Shaping a nanobody against acetoacetate decarboxylase

The target was a bacterial acetoacetate decarboxylase: MTRYDFSRAVSAFYEMPTELTRDLLPRDLQPLEAHHGSSIFAVTAFDFTESAVGPYQEIVLAIIVPPLIESGGDFPKSAFYPFLLGTSTPEARAHAIERWHLPHFMADIAVDFAESDGTVNVSVREGDKPILDYSVTEHQWEEVDHLYQCHMKDDAGQYKVDIHMRGQFCEHEEERGTLDIHDHPMCEKLDASEIAAFPFRELWMKQGHQLFEELETLS

The starting binder was a 122-residue nanobody: QLQLVESGGGLVQAGGSLRLSCTASGFIQLMGWFRQGPGKEREFVASILWNDGTTYYADSVKGRFTISRDNAKNTLYLQMNSLKSEDTAVYYCATFGPRRSGEDGSGFGFYWGKGTRVTVSS

In silico complex, binder last:
């Protein structure tokens, strides 16, 4: 198991047309649809305070996919395909690529978290170039232990890893946050005019950790 | 509103066969059968991706059970052959998807049918 500690994990989920996920997913992965023709784009930022490669910040751009359900395993709450990651250090970037086969932006990014009056504003940039901005609002906090499933594919094969995510957590459907997608290479495959302006779900976890199980080779 | 209605359970002799059905009243994509035996936790039996028909089976049922679909009827099937006493359980139809209401607060999860009982007598 590989452990990553974070002070914050901030996610927002947006509907987008299924037809636009084809350039974001491997051809043999189907997106999860909320209803016919509507798929789910997820953005998640982390402020990792401790890991095998030190502290770092991370942004994950993903499409939600149907989970693979296996004999004798626990049932994941959600599954996703991260189509592009960014991290604040080259060590974290190399670790993500080499250990987890994650698709990665090949320059350092920075994530700013600004908390005020029950809202966290997330600003992601490369130097002075903005990448994206979004916000999430707090709700009732509770201690959780959630199981997620991450899918990866590269030239060598297909993989998955099961991730336990633990910490103080809040979630709600009364969505007030916004999403600003800027003209940046990390966002070049996203069409901001086709992505929902408000999230249908906001997640915020504090003082938590991720436990990655062993990498599984699927093909 | 999505509803899952299972049918086809009953009493059958060991070595016999049964066919379970599950009719869905809404959009479905990932569907499956799960079961819960007496004093046991719910376990995976078989699943199918609706669009392309890809199937997965638990090792304990491979070669004996077949999951299938009828797109026109929005119906999932489980053909159970060579039944054993160990197959005695309540069988649940399930689908996975996002939840838009605050039912469980997770945003994603399984939606379960009420189940249908299968009893395999020796």
């Amino acid at each position: 198991m590989t452990r990553y500690d974070f002070s914050r994990a901030v996610s927002a989920f947006y509907e987008m047309p299924t037809e636009l996920t084809r350039d974001l997913l491997p051809r043999d992965l189907q997106p999860l649809e909320a209803h016919h023709g509507s798929s789910i784009f997820a953005v998640t930022a982390f402020d990792f305070t401790e890991s095998a490669v030190g502290p770092y910040q991370e942004i994950v751009l993903a499409i939600i996919v149907p989970p693979l359900i296996e004999s004798g395993g626990d049932f994941p709450k959600s599954a996703f395909y991260p189509f592009l990651l960014g991290t604040s250090t080259p060590e974290a970037r190399a670790h993500a690529i080499e250990r987890w086969h994650l698709p990665h932006f090949m320059a350092d990014i920075a994530v700013d978290f600004a908390e005020s009056d029950g809202t966290v504003n997330v600003s992601v940039r490369e130097g002075d170039k903005p990448i994206l901005d979004y916000s999430v609002t707090e709700h009732q906090w509770e201690e959780v232990d959630h199981l997620y499933q991450c899918h990866m594919k590269d030239d060598a094969g297909q993989y998955k890893v099961d991730i336990h995510m633990r910490g103080q957590f809040c979630e709600h459907e009364e969505e007030r946050g916004t999403l600003d997608i800027h003209d940046h290479p990390m966002c070049e495959k996203l069409d901001a005019s086709e992505i929902a302006a408000f999230p249908f779900r906001e997640l915020w976890m504090k003082q938590g950790h991720q436990l990655f199980e062993e990498l599984e080779t699927l093909s | 509103q999505l509803q899952l209605v299972e049918s086809g359970g009953g009493l059958v002799q060991a070595g016999g066969s049964l066919r379970l059905s599950c009719t869905a009243s809404g959009f479905i994509q990932l569907m499956g059968w799960f079961r819960q035996g007496p004093g046991k936790e719910r376990e995976f039996v078989a699943s199918i991706l609706w669009n392309d028909g890809t199937t997965y089976y638990a090792d304990s049922v491979k070669g004996r059970f077949t999951i299938s679909r009828d797109n026109a009827k929005n119906t999932l099937y489980l053909q159970m052959n060579s039944l054993k006493s160990e197959d005695t359980a309540v069988y649940y139809c399930a689908t996975f998807g996002p939840r838009r209401s605050g039912e469980d607060g997770s945003g994603f999860g399984f939606y379960w049918g009420k189940g249908t009982r299968v009893t395999v007598s020796s």

The site combined a hydrophobic patch (target Phe13, Leu32, Ile40, Ile64 and Phe200) with loops spanning Gln30 to His36 and Pro66 to Lys77. Its charged residues included Glu15, Glu171, Glu173, Glu175 and Arg201. Both chains are numbered sequentially, without an antibody numbering scheme. All structures and binding effects came from computation rather than measurement. Each design was made from the running best, initially the starting nanobody.

Ser101Arg + Ser106Asp, placed in the starting binder, was predicted to favor binding. Ser101 had only grazed target Glu173, whereas the longer arginine lay against it and formed a backbone hydrogen bond. Binder position 106 gave up its backbone hydrogen bond to target Glu171 and was only loosely engaged. Neither mutation could be credited alone, and both were carried forward.

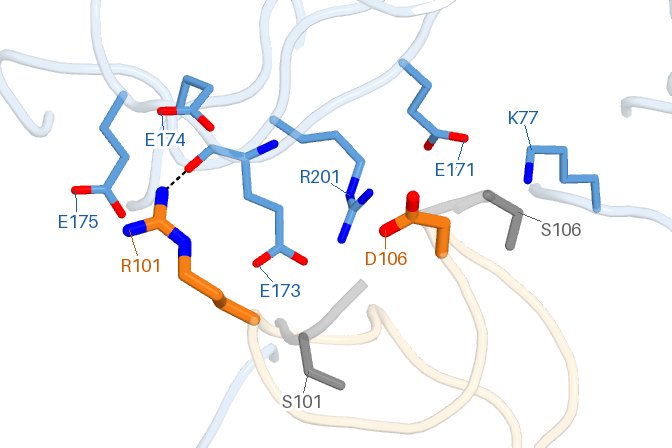
Ser101Arg + Ser106Asp near target Glu171, Glu173 and Arg201, with old side chains gray, new ones orange and target residues blue. In every panel, a dashed line is a polar contact in that particular model; the text follows the consensus of the predictions, so the two can differ.

The computed consequence of Gln29Ser + Asp106Ser was preserved binding. Ser29 kept the contact with target Leu32 and the hydrogen bond to the Glu33 backbone, but lost the one to Pro31. Ser106 gained a backbone hydrogen bond to target Arg201. Gains and losses may have balanced, and the running best stayed as it was.

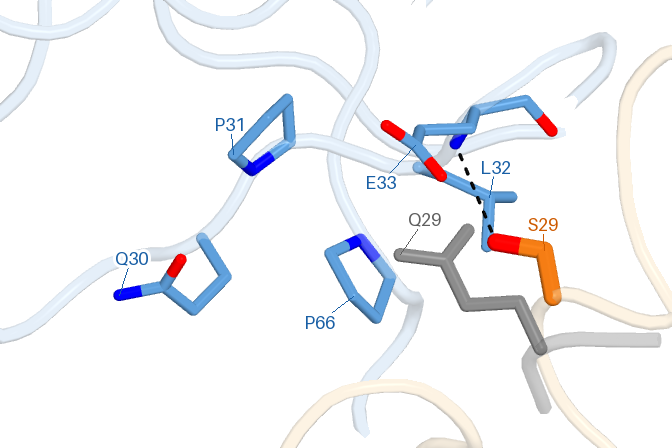
Gln29Ser beside target Pro31, Leu32 and Glu33.

As far as predicted binding went, Tyr56Val was neutral. The tyrosine had rested on target Leu68, while the smaller valine merely brushed Ile69. The Leu68 contact therefore seemed dispensable, although with nothing gained, Tyr56 remained.

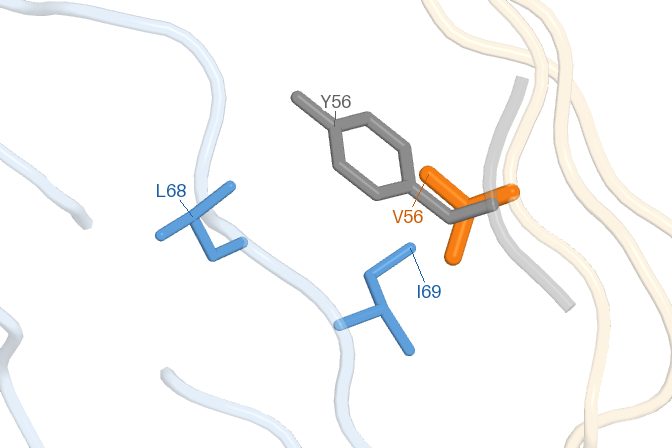
Tyr56Val near target Leu68 and Ile69.

Following Asp104Gly, the modelled complex showed improved binding. Neither residue held a steady contact with the target, but binder Arg100 gained a salt bridge to target Glu173 and packing against Glu173 and Phe200. Glycine may have let the loop settle differently, or removing a negative charge may have eased its approach to an acidic surface. Gly104 joined the running best.

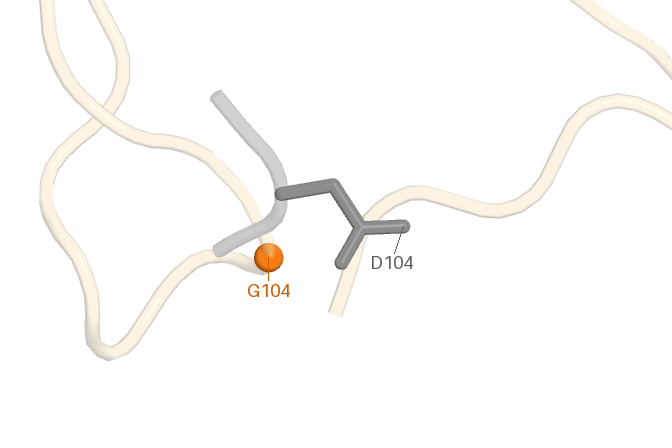
Asp104Gly, with the old binder laid onto the new pose and no target residue near enough to draw.

Asn51Gln + Arg101Lys reduced predicted affinity and was not kept. Both mutations were conservative, yet Gln51 lost the hydrogen bond to target Gln30, and Lys101 lost the backbone hydrogen bond to target Glu173. Binder Arg100 also let go of that glutamate. Preserving polarity and charge was apparently not enough, though the responsibility of each mutation was unresolved.

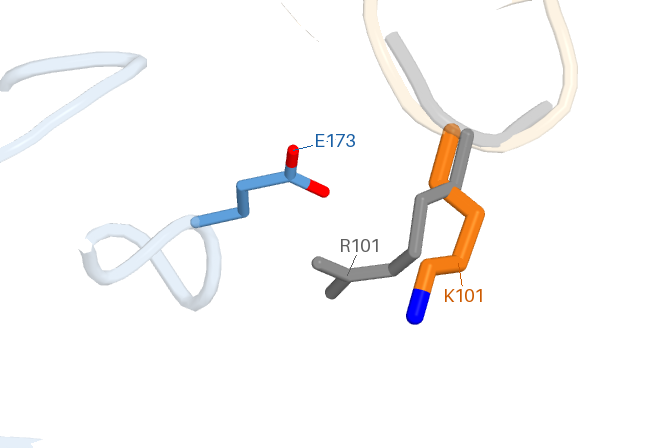
Arg101Lys beside target Glu173.

With Asp106Glu + Phe108Thr, the binder was predicted to rank far below the running best. Phe108 had nestled among target Phe13, Ile40, Ile64 and Ser78; threonine kept only Ser78 and added a backbone hydrogen bond to Lys77. Asp106 by now held a salt bridge and a backbone hydrogen bond to target Arg201, and the longer glutamate lost both despite its identical charge. Either loss could have been costly.

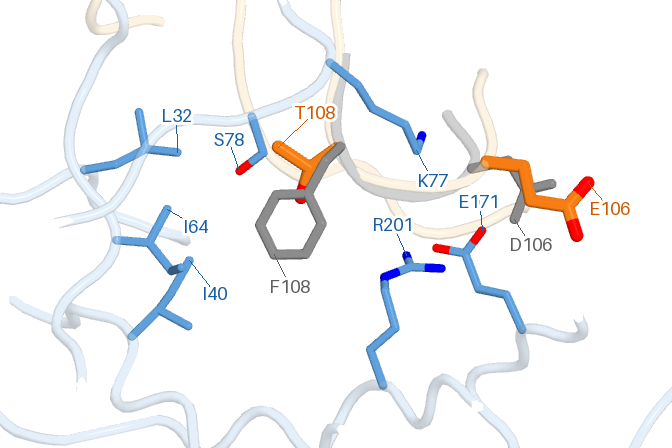
Asp106Glu + Phe108Thr among target Ile40, Ile64, Lys77, Ser78 and Arg201.

Gln29Asn, placed in the running best, seemed inconsequential for computed binding. Like serine before it, asparagine retained the contact with target Leu32 and the hydrogen bond to the Glu33 backbone while losing the bond to Pro31. That bond thus appeared to matter little. The running best was unchanged.

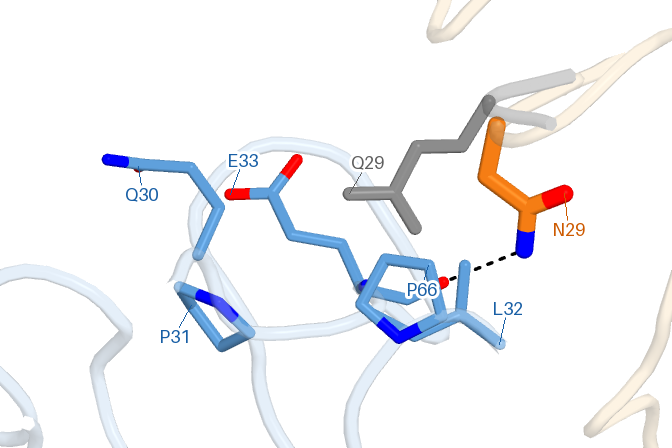
Gln29Asn against the target loop from Gln30 to Glu33.

The predicted consequence of Asp106Ser was greatly weakened binding. Serine lost the salt bridge and backbone hydrogen bond to target Arg201, and binder Arg100 lost its salt bridges to target Glu15 and Glu173. The same mutation had been tolerated alongside Gln29Ser, but that was before Gly104, when the aspartate had not yet engaged Arg201. The value of Asp106, which stayed, probably depended on the arrangement of its loop.

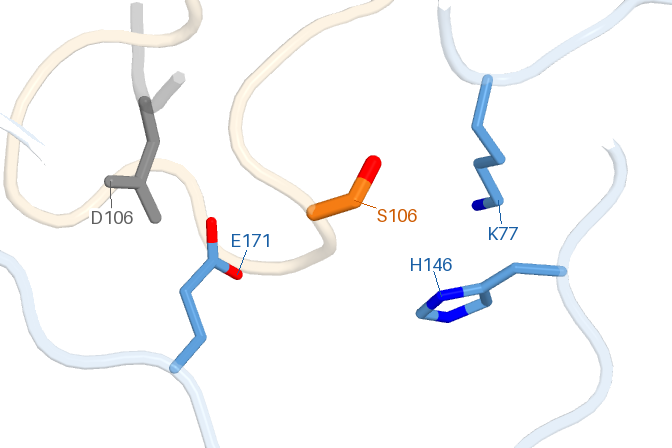
Asp106Ser near target Lys77, His146 and Glu171, with the old binder laid onto the new pose.

For modelled binding, Gln29Asn + Asp52Ser was neutral. Asn29 again held target Leu32 and the Glu33 backbone, and Ser52 took over the aspartate's hydrogen bond to target Gln30. A hydroxyl could apparently serve there as well as a carboxylate. The pair was not adopted.

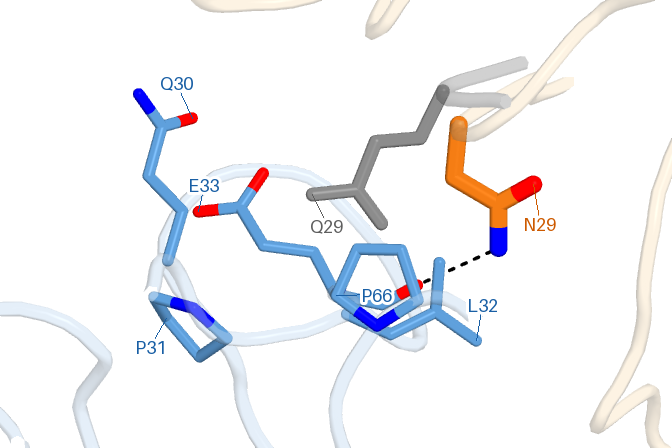
Gln29Asn with target Gln30, Leu32 and Glu33.

Following Phe27Met + Tyr56Asp, the complex showed severely impaired binding in the prediction. Phe27 had spread across target Glu33, Ala34, His35 and His36, whereas methionine reached only His35. Asp56 lost the tyrosine's contact with target Leu68. Since valine had shed that contact harmlessly, suspicion fell on the missing ring at binder position 27, although the new charge at 56 could also have hurt. Both mutations were dropped.

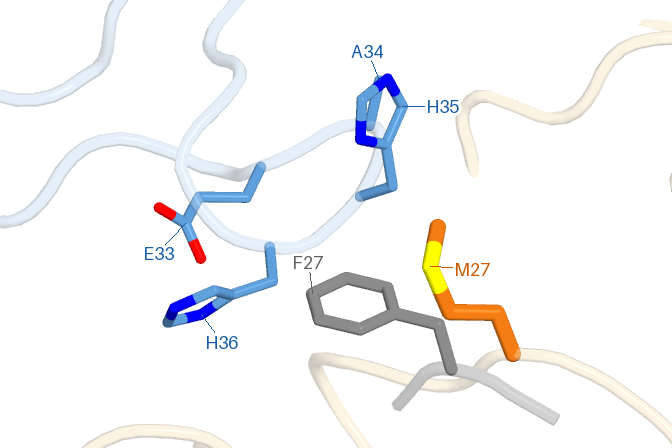
Phe27Met beside target Glu33, Ala34, His35 and His36.

Tyr56Leu + Asp106Tyr lowered computed affinity and was set aside. Leu56, like valine, left target Leu68 and only skimmed Ile69. Tyr106 exchanged the aspartate's bonds to target Arg201 for hydrogen bonds to the Glu171 and His172 backbones and packing against Glu171 and Glu173. These new contacts may have compensated only partly for the lost charge pair.

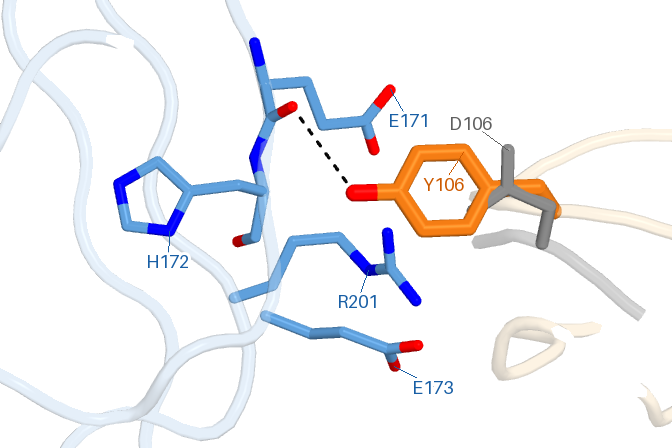
Asp106Tyr among target Glu171, His172, Glu173 and Arg201.

With Gln29Asn + Arg99Tyr, the binder was expected to rank above the running best. Asn29 lay against target Leu32 and Glu33 and kept the hydrogen bond to the Glu33 backbone. Binder position 99 traded a glancing contact with target Phe200 for one with Glu173. Elsewhere, binder Phe110 reached target Pro76, while Asp106 came close to the like-charged target Glu173. Because Gln29Asn alone had been neutral, the gain probably involved Tyr99, though the contacts did not clearly explain it. Both mutations were carried forward.

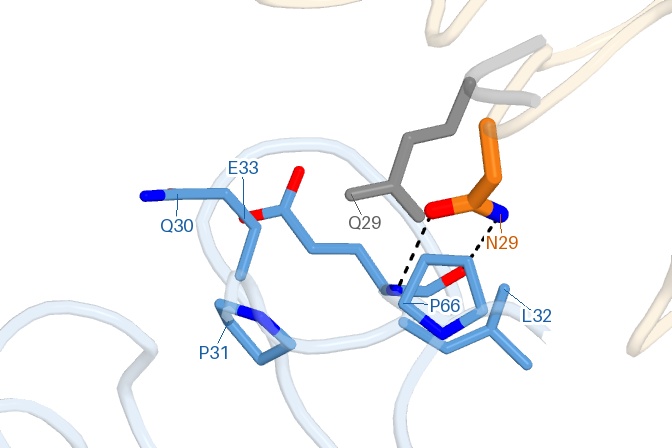
Gln29Asn near target Pro31, Leu32 and Glu33.

Tyr99Arg + Arg101Ser, placed in the running best, appeared unfavorable to predicted binding. Arg99 returned to the fringe of target Phe200. Ser101 kept the backbone hydrogen bond to target Glu173 and replaced the arginine's packing with a further hydrogen bond. Meanwhile, binder Phe108 slipped away from target Leu32 and Ile40, suggesting that these reversions disturbed how the loop was seated. Neither was kept.

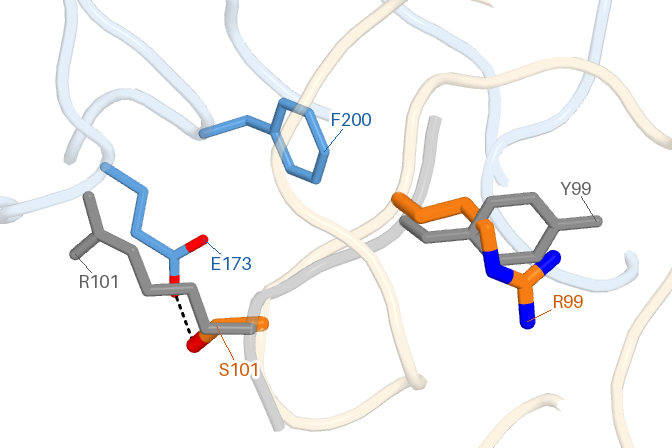
Tyr99Arg + Arg101Ser with target Glu173 and Phe200.

The modelled consequence of Leu49Phe + Phe108Tyr was much weaker binding. Phe49 met target Pro66 just as leucine had. Tyr108, however, left the hydrophobic patch and lay against target Lys77, Ser78 and Arg201, and binder Asp106 lost its backbone hydrogen bond to that arginine. Burying a hydroxyl without a partner is costly, which could explain the displacement, although an effect of Phe49 was not excluded. The running best stood.

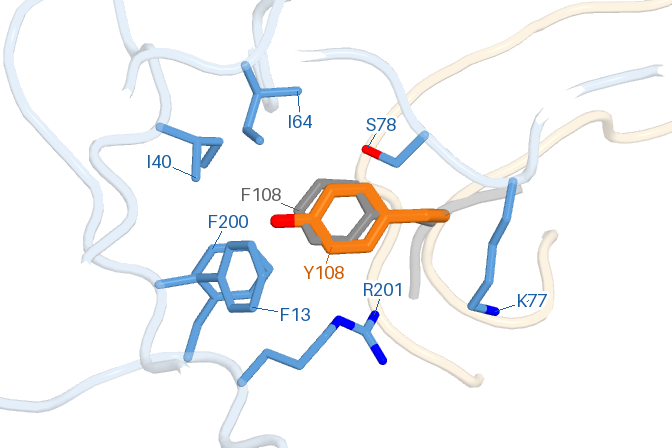
Phe108Tyr among target Phe13, Ile40, Ile64, Lys77, Phe200 and Arg201.

As far as computed binding went, Phe27Met + Asn29Leu was strongly detrimental. Methionine again retained only target His35. Leu29, whose side chain cannot form hydrogen bonds, lost the link to the target Glu33 backbone that glutamine, serine and asparagine had all made. Together the mutations probably loosened the hold on this target loop, and they were discarded.

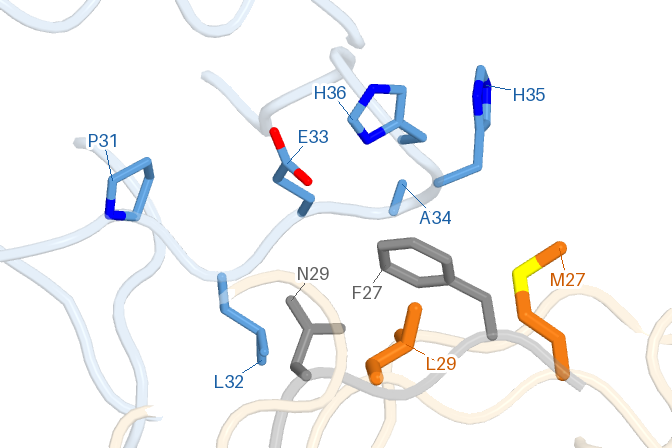
Phe27Met + Asn29Leu along the target loop from Pro31 to His36.

Following Arg100Ser + Phe108His, the predicted complex showed greatly impaired binding. Ser100 lost the salt bridges that arginine now made to target Glu15 and Glu175, along with its packing against Phe200. The polar His108 abandoned the hydrophobic patch and hydrogen-bonded to target Lys77 and Glu171. Charge pairing and nonpolar burial disappeared together, so their costs could not be separated. Neither mutation was retained.

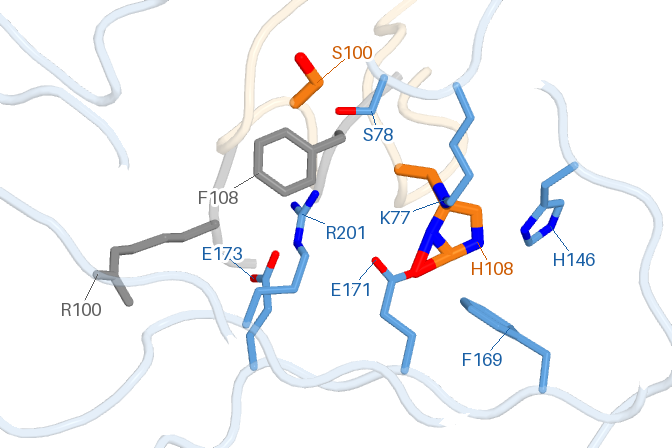
Arg100Ser + Phe108His near target Lys77, Ser78, Glu171 and Glu173.

The best design overall carried Gln29Asn + Arg99Tyr + Ser101Arg + Asp104Gly + Ser106Asp. It was predicted to bind far better than the starting nanobody, with a confidently modelled interface.

Its sequence was: QLQLVESGGGLVQAGGSLRLSCTASGFINLMGWFRQGPGKEREFVASILWNDGTTYYADSVKGRFTISRDNAKNTLYLQMNSLKSEDTAVYYCATFGPYRRGEGGDGFGFYWGKGTRVTVSS

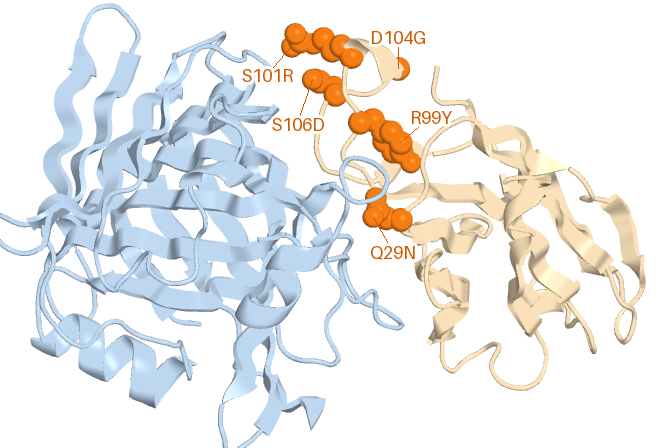
The whole final complex, with the target pale blue, the binder pale orange and side chains that differ from the start as orange spheres.

Taken together, the predictions favored a binder with nonpolar aromatic rings at positions 108 and 27, the first in the target's hydrophobic patch and the second across target Glu33, His35 and His36. Every design that replaced either phenylalanine fared far worse, although each also carried another mutation. Binder position 29 suited a side chain able to donate a hydrogen bond to the target Glu33 backbone. Binder Phe34, Phe44, Phe96, Phe110 and Trp112 covered the target loop from Pro67 to Lys77, but were never varied.

At the charged part of the site, the predictions favored binder Arg100 facing target Glu15 and Glu175, Arg101 against target Glu173, and Asp106 paired with target Arg201. Binder Gly104, and probably Tyr99, seemed to help indirectly, while positions 52 and 56 tolerated serine and valine respectively. The changes to avoid, by the same predictions, were a smaller or more polar residue at 108, loss of the ring at 27, a purely nonpolar side chain at 29, aspartate at 104, and mutations that broke the binder loop's charge pairs, even when they looked conservative.